Engineer: The target is a PqqD family protein from Bacteria candidate phyla, possibly a single domain of it: MEESFKPRISCRFKIRQDIESWIGFFETRGVLTFNEAGAFIAGQMEGGKTIRQIGEAAKDRFPNMEDPMNEVISIAEQLKEAGLFE

The starting binder is a nanobody: QVQLVESGGGLVQAGGSLRLSCGASGTSVTLLSVGWYRQASGKQRELVASIDTRGRTDYADSVKGRFTISRDNAKNTVYLQMNSLKPEDTAVYYCKAERRGRFIRTDYWGQGTQVTVSS

This is the structural model for those sequences.
């Protein structure tokens, strides 16, 4: 996935905070769970930011994150394969 | 997008065999930890067998030695070979695939396939 790509999560996908996790359900009989960092990263995927910009935001918010760019790409690939991008 | 389709269920006599298939599309099964679950009428869904991304397997005590889970990467499919079937194996069988990352986990479920074992 290219660093210049601008991911946009579908507005039909709803995320609910539950206890210490963020949970989303989607029509393909799937359940998606984030921790706090994952929820922050996914929340940046509104169509206006590149993978690189999201990685920079993740590094700023979570300065101890190892390799933020790869984690953003990993999350984006999983969201793409779940069919959750517009 | 990822989809899981179970097949291979049906009616079989006690002592018989069936092979269930969980065909994956939209991702590689090499990235997935896959489990077979079953739910008999009126009972809770239970894990029957699992295979992780490294190929390590695990089985419920009730099926050890009779059931074998395997993965065929070329066919993008996970199998459950069920031998020496008993009436108590009667259930709807579901495959569940887990795509796990450090910050995200995605679980996928198939629609299920009915297995009925007659005495």
């Amino acid at each position: 996935m290219e660093e210049s790509f601008k991911p946009r999560i579908s507005c039909r996908f709803k995320i609910r905070q539950d206890i210490e996790s963020w949970i989303g359900f989607f029509e393909t009989r799937g359940v998606l769970t984030f921790n706090e960092a994952g929820a922050f990263i996914a929340g940046q995927m509104e169509g206006g930011k590149t993978i690189r910009q999201i990685g920079e935001a993740a590094k700023d918010r979570f300065p101890n994150m190892e390799d933020p760019m790869n984690e953003v790409i990993s999350i984006a690939e999983q969201l793409k394969e779940a069919g959750l991008f517009e | 997008q990822v989809q899981l389709v179970e097949s291979g269920g049906g009616l079989v006599q006690a002592g018989g065999s069936l092979r269930l298939s969980c065909g994956a599309s939209g991702t590689s099964v090499t990235l997935l930890s896959v489990g077979w679950y079953r739910q008999a009428s009126g009972k809770q869904r239970e894990l029957v067998a699992s295979i992780d991304t490294r190929g390590r397997t695990d089985y419920a005590d009730s099926v050890k030695g009779r059931f074998t889970i395997s993965r065929d990467n070329a066919k993008n499919t996970v199998y459950l070979q069920m031998n020496s079937l008993k009436p108590e194996d009667t259930a709807v069988y579901y495959c569940k695939a887990e795509r796990r990352g450090r910050f995200i986990r995605t679980d996928y479920w198939g629609q299920g396939t009915q297995v009925t074992v007659s005495s």

Where do they meet?

Analyst: Mainly along the binder's CDR3, which pairs with the target strand around V31 to T33 and lies against the target helix spanning E71 to A82. Numbering is sequential along each chain, without any antibody scheme. All structures and outcomes here are model predictions, untested by experiment.

Engineer: What does F103→L/I104→K in CDR3 do?

Analyst: It is expected to reduce affinity sharply, and no reliable binding pose emerges. Originally, F103 rests against target N35, A37, M65, E71 and I75, and I104 against target L32, F34, I75, Q78 and L79. Placing a charge in that largely hydrophobic patch is probably costly, though losing the ring may also matter.

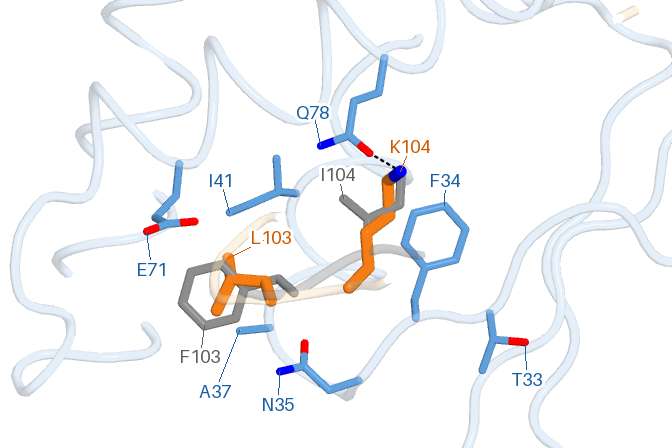
F103→L/I104→K near target F34, N35 and Q78, with old side chains gray, new ones orange and target residues blue. Each close-up shows one of several predicted models, with close polar atoms joined by dashes; some don't hold up in repeat predictions, and the text doesn't count them.

Engineer: And R99→K/R105→Q, also in CDR3?

Analyst: Predicted affinity is about unchanged. Lysine preserves the salt bridge from 99 to target E81, and glutamine keeps the backbone hydrogen bond from 105 to target T33, which needs no particular side chain. The starting design remains the incumbent.

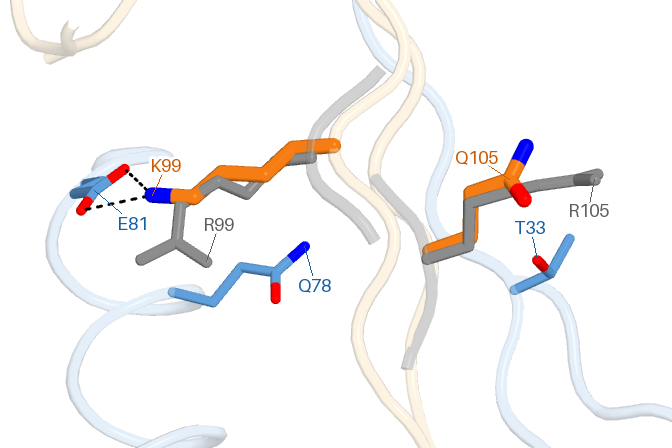
R99→K/R105→Q with target T33, Q78 and E81.

Engineer: What about V34→F/I104→A, in CDR1 and CDR3?

Analyst: This mutant is expected to enhance affinity and becomes the incumbent. Binder residue 34 has no stable target contact either way. Alanine gives up most of isoleucine's packing but still touches target F34, and its backbone bonds to target Q78. Binder T106 gains contacts with target L32 and Q78. A smaller side chain may let the loop settle better, although neither replacement is isolated.

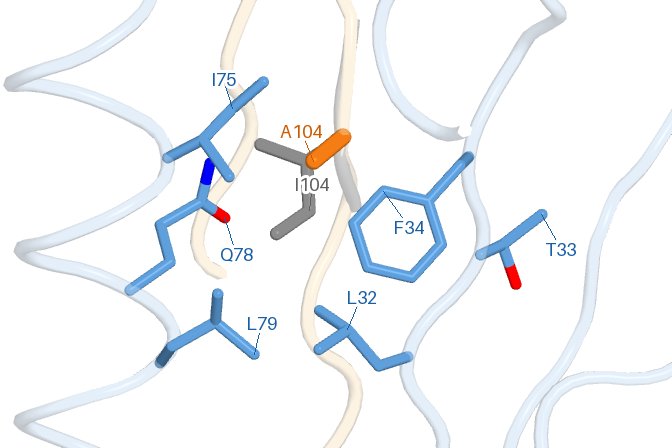
I104→A with target L32, F34, I75 and Q78.

Engineer: How does R102→K/F103→Y compare with the new incumbent?

Analyst: It is about as likely to bind, by the model, so the incumbent stays. Lysine retains the salt bridge to target E71 while losing links to target E66 and N35. Tyrosine makes the same contacts as phenylalanine, suggesting that its hydroxyl adds little.

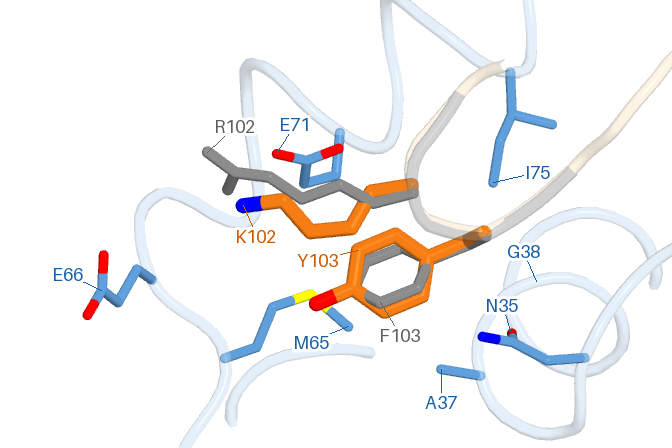
R102→K/F103→Y with target N35, M65, E66 and E71.

Engineer: Suppose the CDR3 pair is G101→S/F103→Y?

Analyst: No real shift in affinity is expected, and neither replacement is kept. Glycine only grazes target Q78, whereas serine hydrogen-bonds to it. However, binder A104 loses its own bond to that glutamine, perhaps cancelling the gain. The ring at 103 keeps its partners.

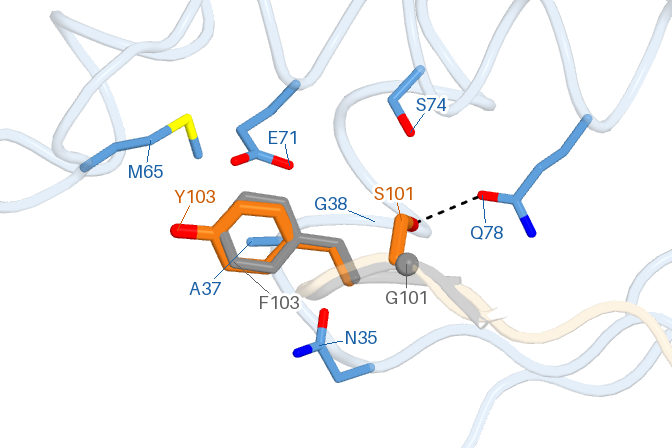
G101→S/F103→Y with target N35, E71 and Q78.

Engineer: What happens with T27→N/G101→D/R102→S, spanning CDR1 and CDR3?

Analyst: The mutant is less likely to bind, by the model. Aspartate adds hydrogen bonds to target S74 and Q78, but asparagine loses threonine's bond to target E81, and serine gives up arginine's salt bridges to target E66 and E71. Shedding positive charge and adding negative charge probably suits this acidic surface poorly.

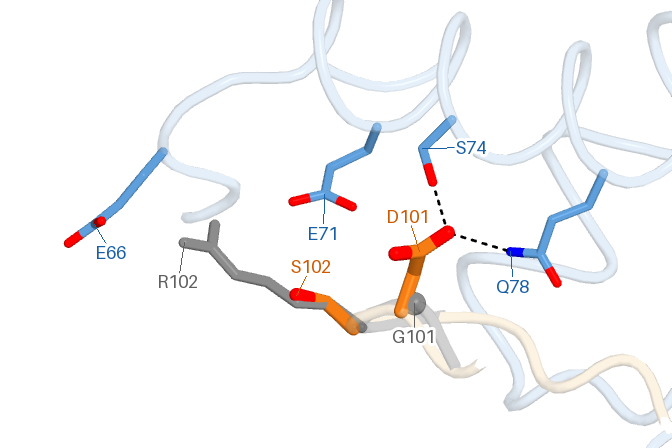
G101→D/R102→S with target E66, E71, S74 and Q78.

Engineer: And G101→S/R102→K/F103→Y together?

Analyst: Predicted affinity stays level, leaving the incumbent in place. Serine again bonds to target Q78 as binder A104 lets go of it. Lysine lies against target E71 without arginine's salt bridges, and tyrosine additionally touches target G38. These exchanges appear to balance.

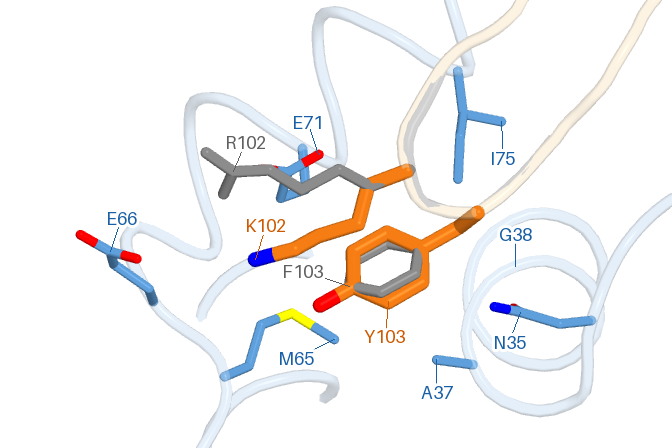
R102→K/F103→Y with target N35, G38, E66 and E71.

Engineer: What does R99→L/R105→M do to CDR3?

Analyst: The model makes binding much less likely and finds no dependable pose. Leucine cannot reproduce arginine's salt bridge to target E81. Since 105 interacts through its backbone and tolerates glutamine, I suspect the lost charge at 99, but the two replacements are not separated.

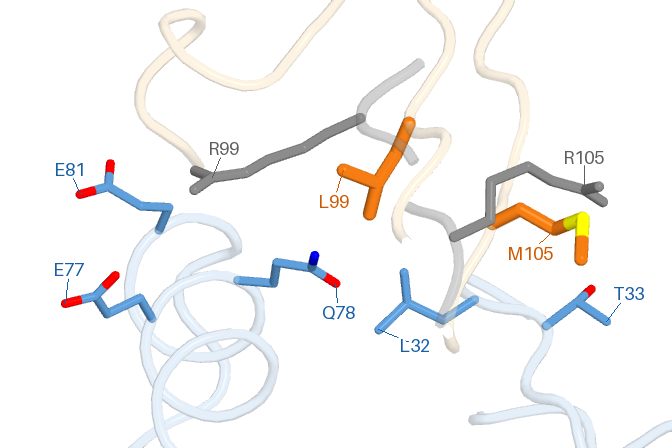
R99→L/R105→M with target T33, E77, Q78 and E81.

Engineer: How about F103→Y/D107→M/Y108→K, further along that loop?

Analyst: A large reduction in affinity is expected, with no trustworthy complex. Tyrosine at 103 is tolerated in other mutants, which points toward the other replacements. In the incumbent, D107 pairs its backbone with target V31, while Y108 leans on target F26 and hydrogen-bonds to target E81. Lysine lacks that broad aromatic surface.

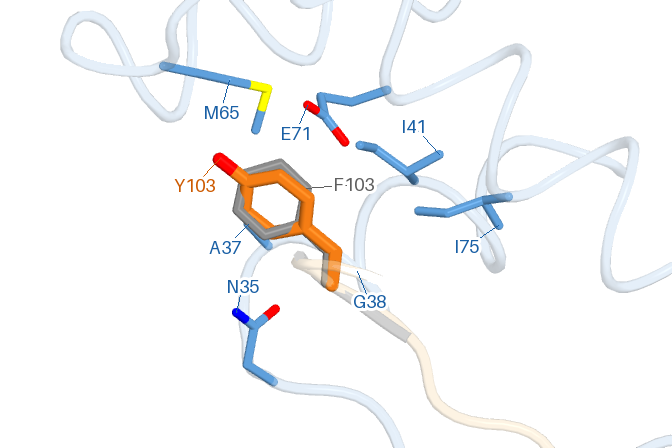
F103→Y with target N35, A37, M65 and E71.

Engineer: And F103→T/T106→M, both in CDR3?

Analyst: This pair is expected to reduce affinity. Threonine at 103 hydrogen-bonds to target E71 but cannot reach target A37 and M65 as the ring does. Methionine extends the packing at 106 to target Q78 and A82, yet sacrifices the hydrogen bond to Q78. Binder Y108 also loses hold of target E81. The new contacts apparently fail to compensate.

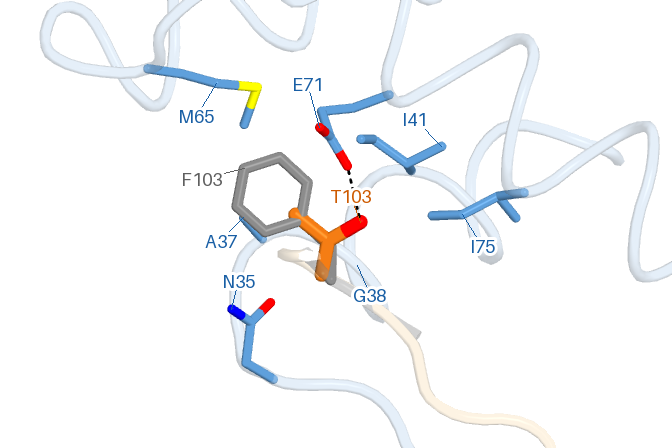
F103→T with target N35, A37, M65 and E71.

Engineer: What comes of T27→S/D107→Y, in CDR1 and CDR3?

Analyst: Binding becomes far less likely, by the model. Serine only brushes target E81, where threonine packs and hydrogen-bonds. Tyrosine keeps the backbone bond to target V31 and adds packing there. The weakened E81 contact may contribute, but the contacts do not explain so large a drop.

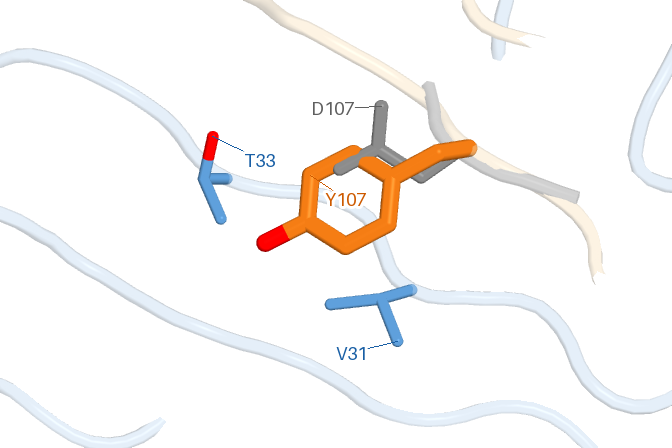
D107→Y with target V31 and T33.

Engineer: What about L32→H in CDR1, as part of L32→H/G101→S/R102→K?

Analyst: Affinity is expected to be enhanced, and this mutant becomes the incumbent. Binder L32 has no lasting contact, whereas the polar histidine hydrogen-bonds to target E81. Serine bonds to target Q78, and lysine keeps a salt bridge to target E71. Those two replacements are neutral alongside F103→Y, so histidine is the likeliest contributor, though it never appears alone.

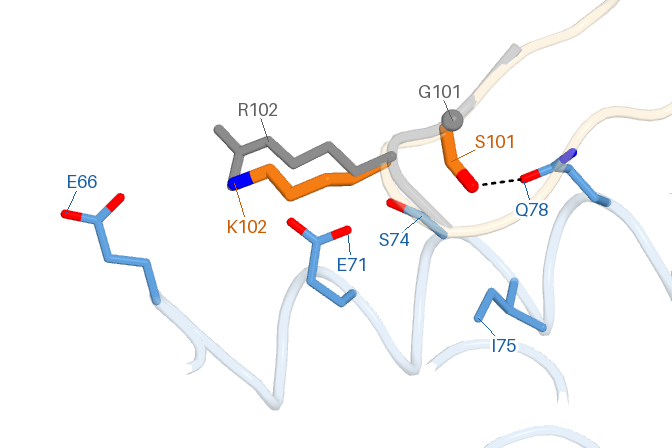
G101→S/R102→K with target E66, E71 and Q78.

Engineer: From there, what does F103→H/A104→N/T106→H do in CDR3?

Analyst: It is expected to reduce affinity greatly, and the model cannot place the binder with confidence. In the incumbent, F103 covers target A37 and M65, A104 meets target F34, and T106 touches target F26 and L32. More polar groups at 103 and 104, with extra bulk at 104 and 106, plausibly fit these nonpolar surfaces badly.

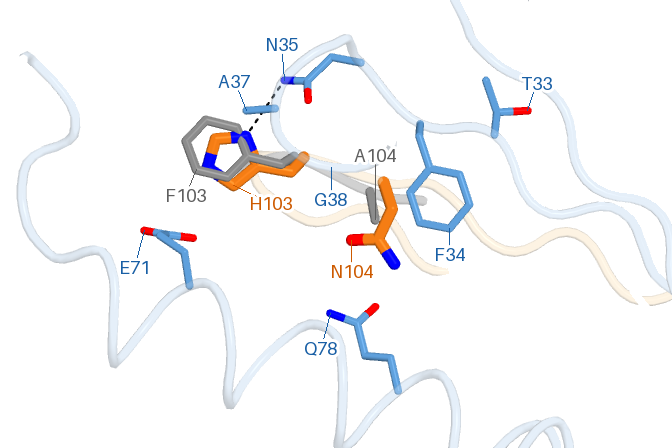
F103→H/A104→N with target F34, N35, A37 and Q78.

Engineer: And a CDR2 replacement, in T53→I/F103→Y?

Analyst: The likelihood of binding hardly moves, by the model, so neither is adopted. Binder residue 53 makes no persistent target contact before or after, and tyrosine reproduces phenylalanine's packing. Backbone bonding to target Q78 shifts from binder R99 and A104 to T106.

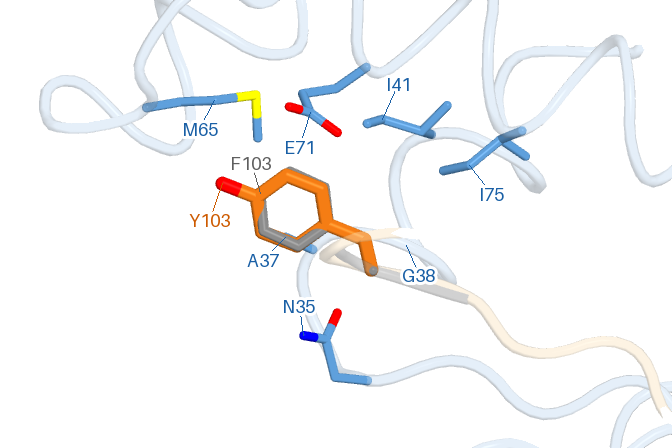
F103→Y with target N35, A37, I41 and M65.

Engineer: What about D58→E/F103→Y, again involving CDR2?

Analyst: Expected affinity is much the same, and the incumbent holds. Neither acid at binder position 58 engages the target steadily, and the ring at 103 keeps its contacts. Binder R99 and A104 lose their backbone bonds to target Q78, suggesting those bonds are dispensable.

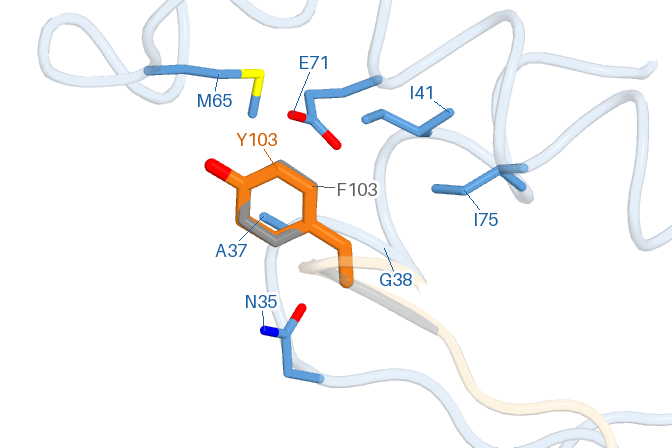
F103→Y with target N35, M65, E71 and I75.

Engineer: How does G26→P/S101→D/R105→K fare, across CDR1 and CDR3?

Analyst: It is neither more nor less likely to bind, by the model, and is not carried forward. Proline loses glycine's faint contact with target E81, and binder T27 loses its hydrogen bond there. Aspartate bonds to target S74 as well as Q78, while lysine preserves the backbone pairing with target T33. An acid at 101 therefore seems tolerable, at least with 102 still positive.

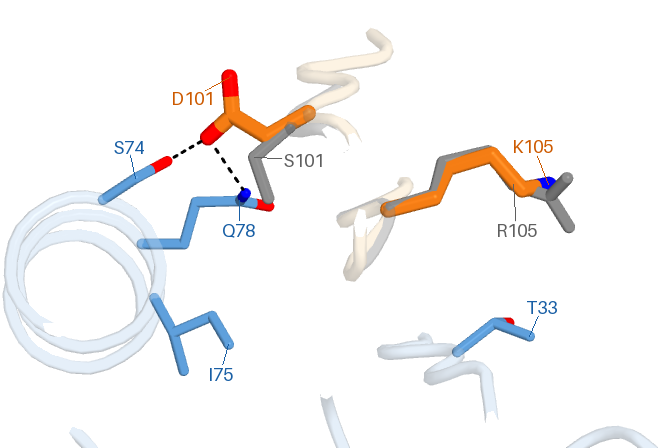
S101→D/R105→K with target T33, S74 and Q78.

Engineer: And S28→I/L31→K in CDR1?

Analyst: The pair is expected to enhance affinity, making it the incumbent. Binder residue 28 has no regular target contact in either form. At 31, a leucine that scarcely reaches target E81 becomes a lysine forming a salt bridge with target E77, and binder R99 now bridges to E77 too. Better charge matching is the probable reason, although an indirect effect of isoleucine remains possible.

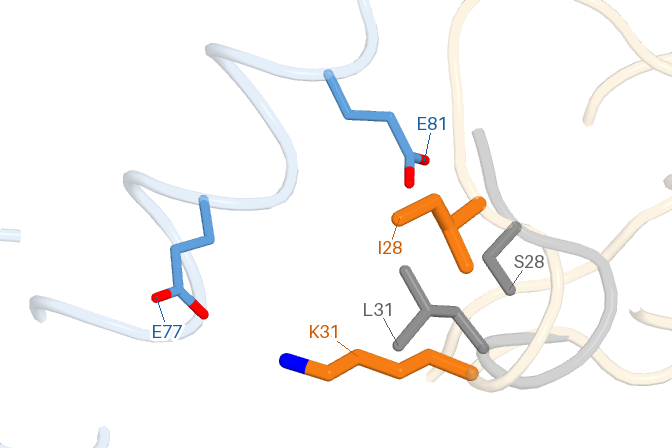
S28→I/L31→K with target E77 and E81.

Engineer: What does F103→T/A104→I/D107→S do in CDR3?

Analyst: By the model, it is less likely to bind. Threonine gains hydrogen bonds to target E71 but abandons the ring's packing on target A37, I41 and M65. Isoleucine recovers contacts with target I75 and Q78, and serine keeps the backbone bond to target V31. Meanwhile, binder S101 and Y108 lose their bonds to target Q78 and E81, respectively. Both mutants carrying T103 decline, which suggests the ring matters without proving it.

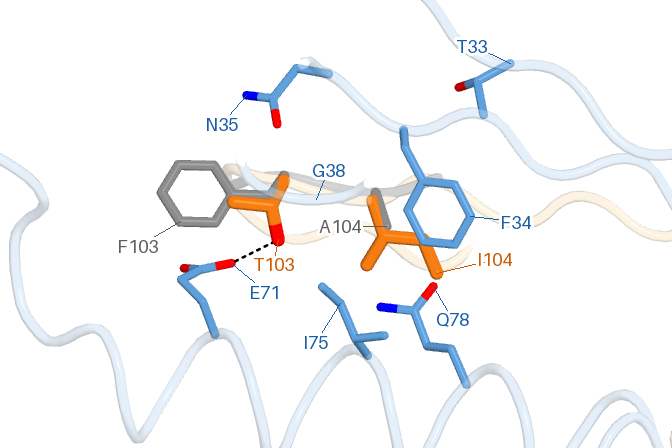
F103→T/A104→I with target F34, N35, E71 and I75.

Engineer: Which design is best overall?

Analyst: The incumbent carrying S28→I/L31→K/L32→H/V34→F/G101→S/R102→K/I104→A. By the model, it is far more likely to bind than the start, and its interface is predicted with confidence: QVQLVESGGGLVQAGGSLRLSCGASGTIVTKHSFGWYRQASGKQRELVASIDTRGRTDYADSVKGRFTISRDNAKNTVYLQMNSLKPEDTAVYYCKAERRSKFARTDYWGQGTQVTVSS

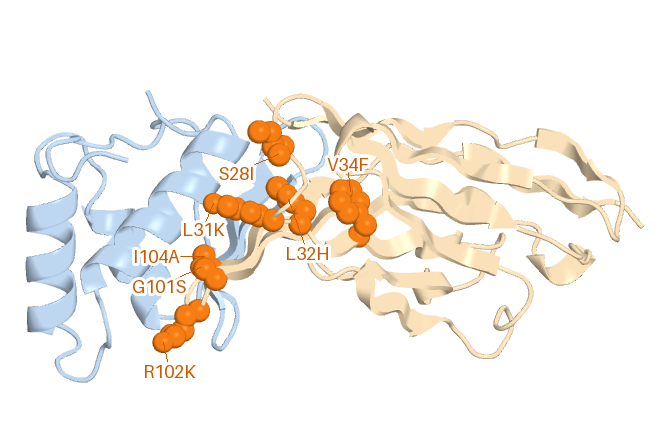
The whole final complex, with the target pale blue, the binder pale orange and side chains that differ from the start as orange spheres.

Engineer: So what does this target want from a binder?

Analyst: The predictions favor a CDR3 whose backbone, at 103, 105, 107 and the adjoining framework W109, pairs with target N35, T33, V31 and R29. Along it, they favor phenylalanine or tyrosine at 103, a small alanine at 104, threonine at 106, and tyrosine at 108 against target F26.

Facing the acidic helix, they favor positive side chains at binder 31, 99 and 102, near target E77, E81 and E71. Hydrogen-bonding partners complete the site: binder T27 and H32 for target E81, and S101 for target Q78.

They disfavor losing the charge at 99 or 102, putting a non-aromatic or strongly polar residue at 103, placing lysine or asparagine at 104, and replacing T27, T106, D107 or Y108. Every mutant changes several residues, so these preferences for individual positions remain inferences.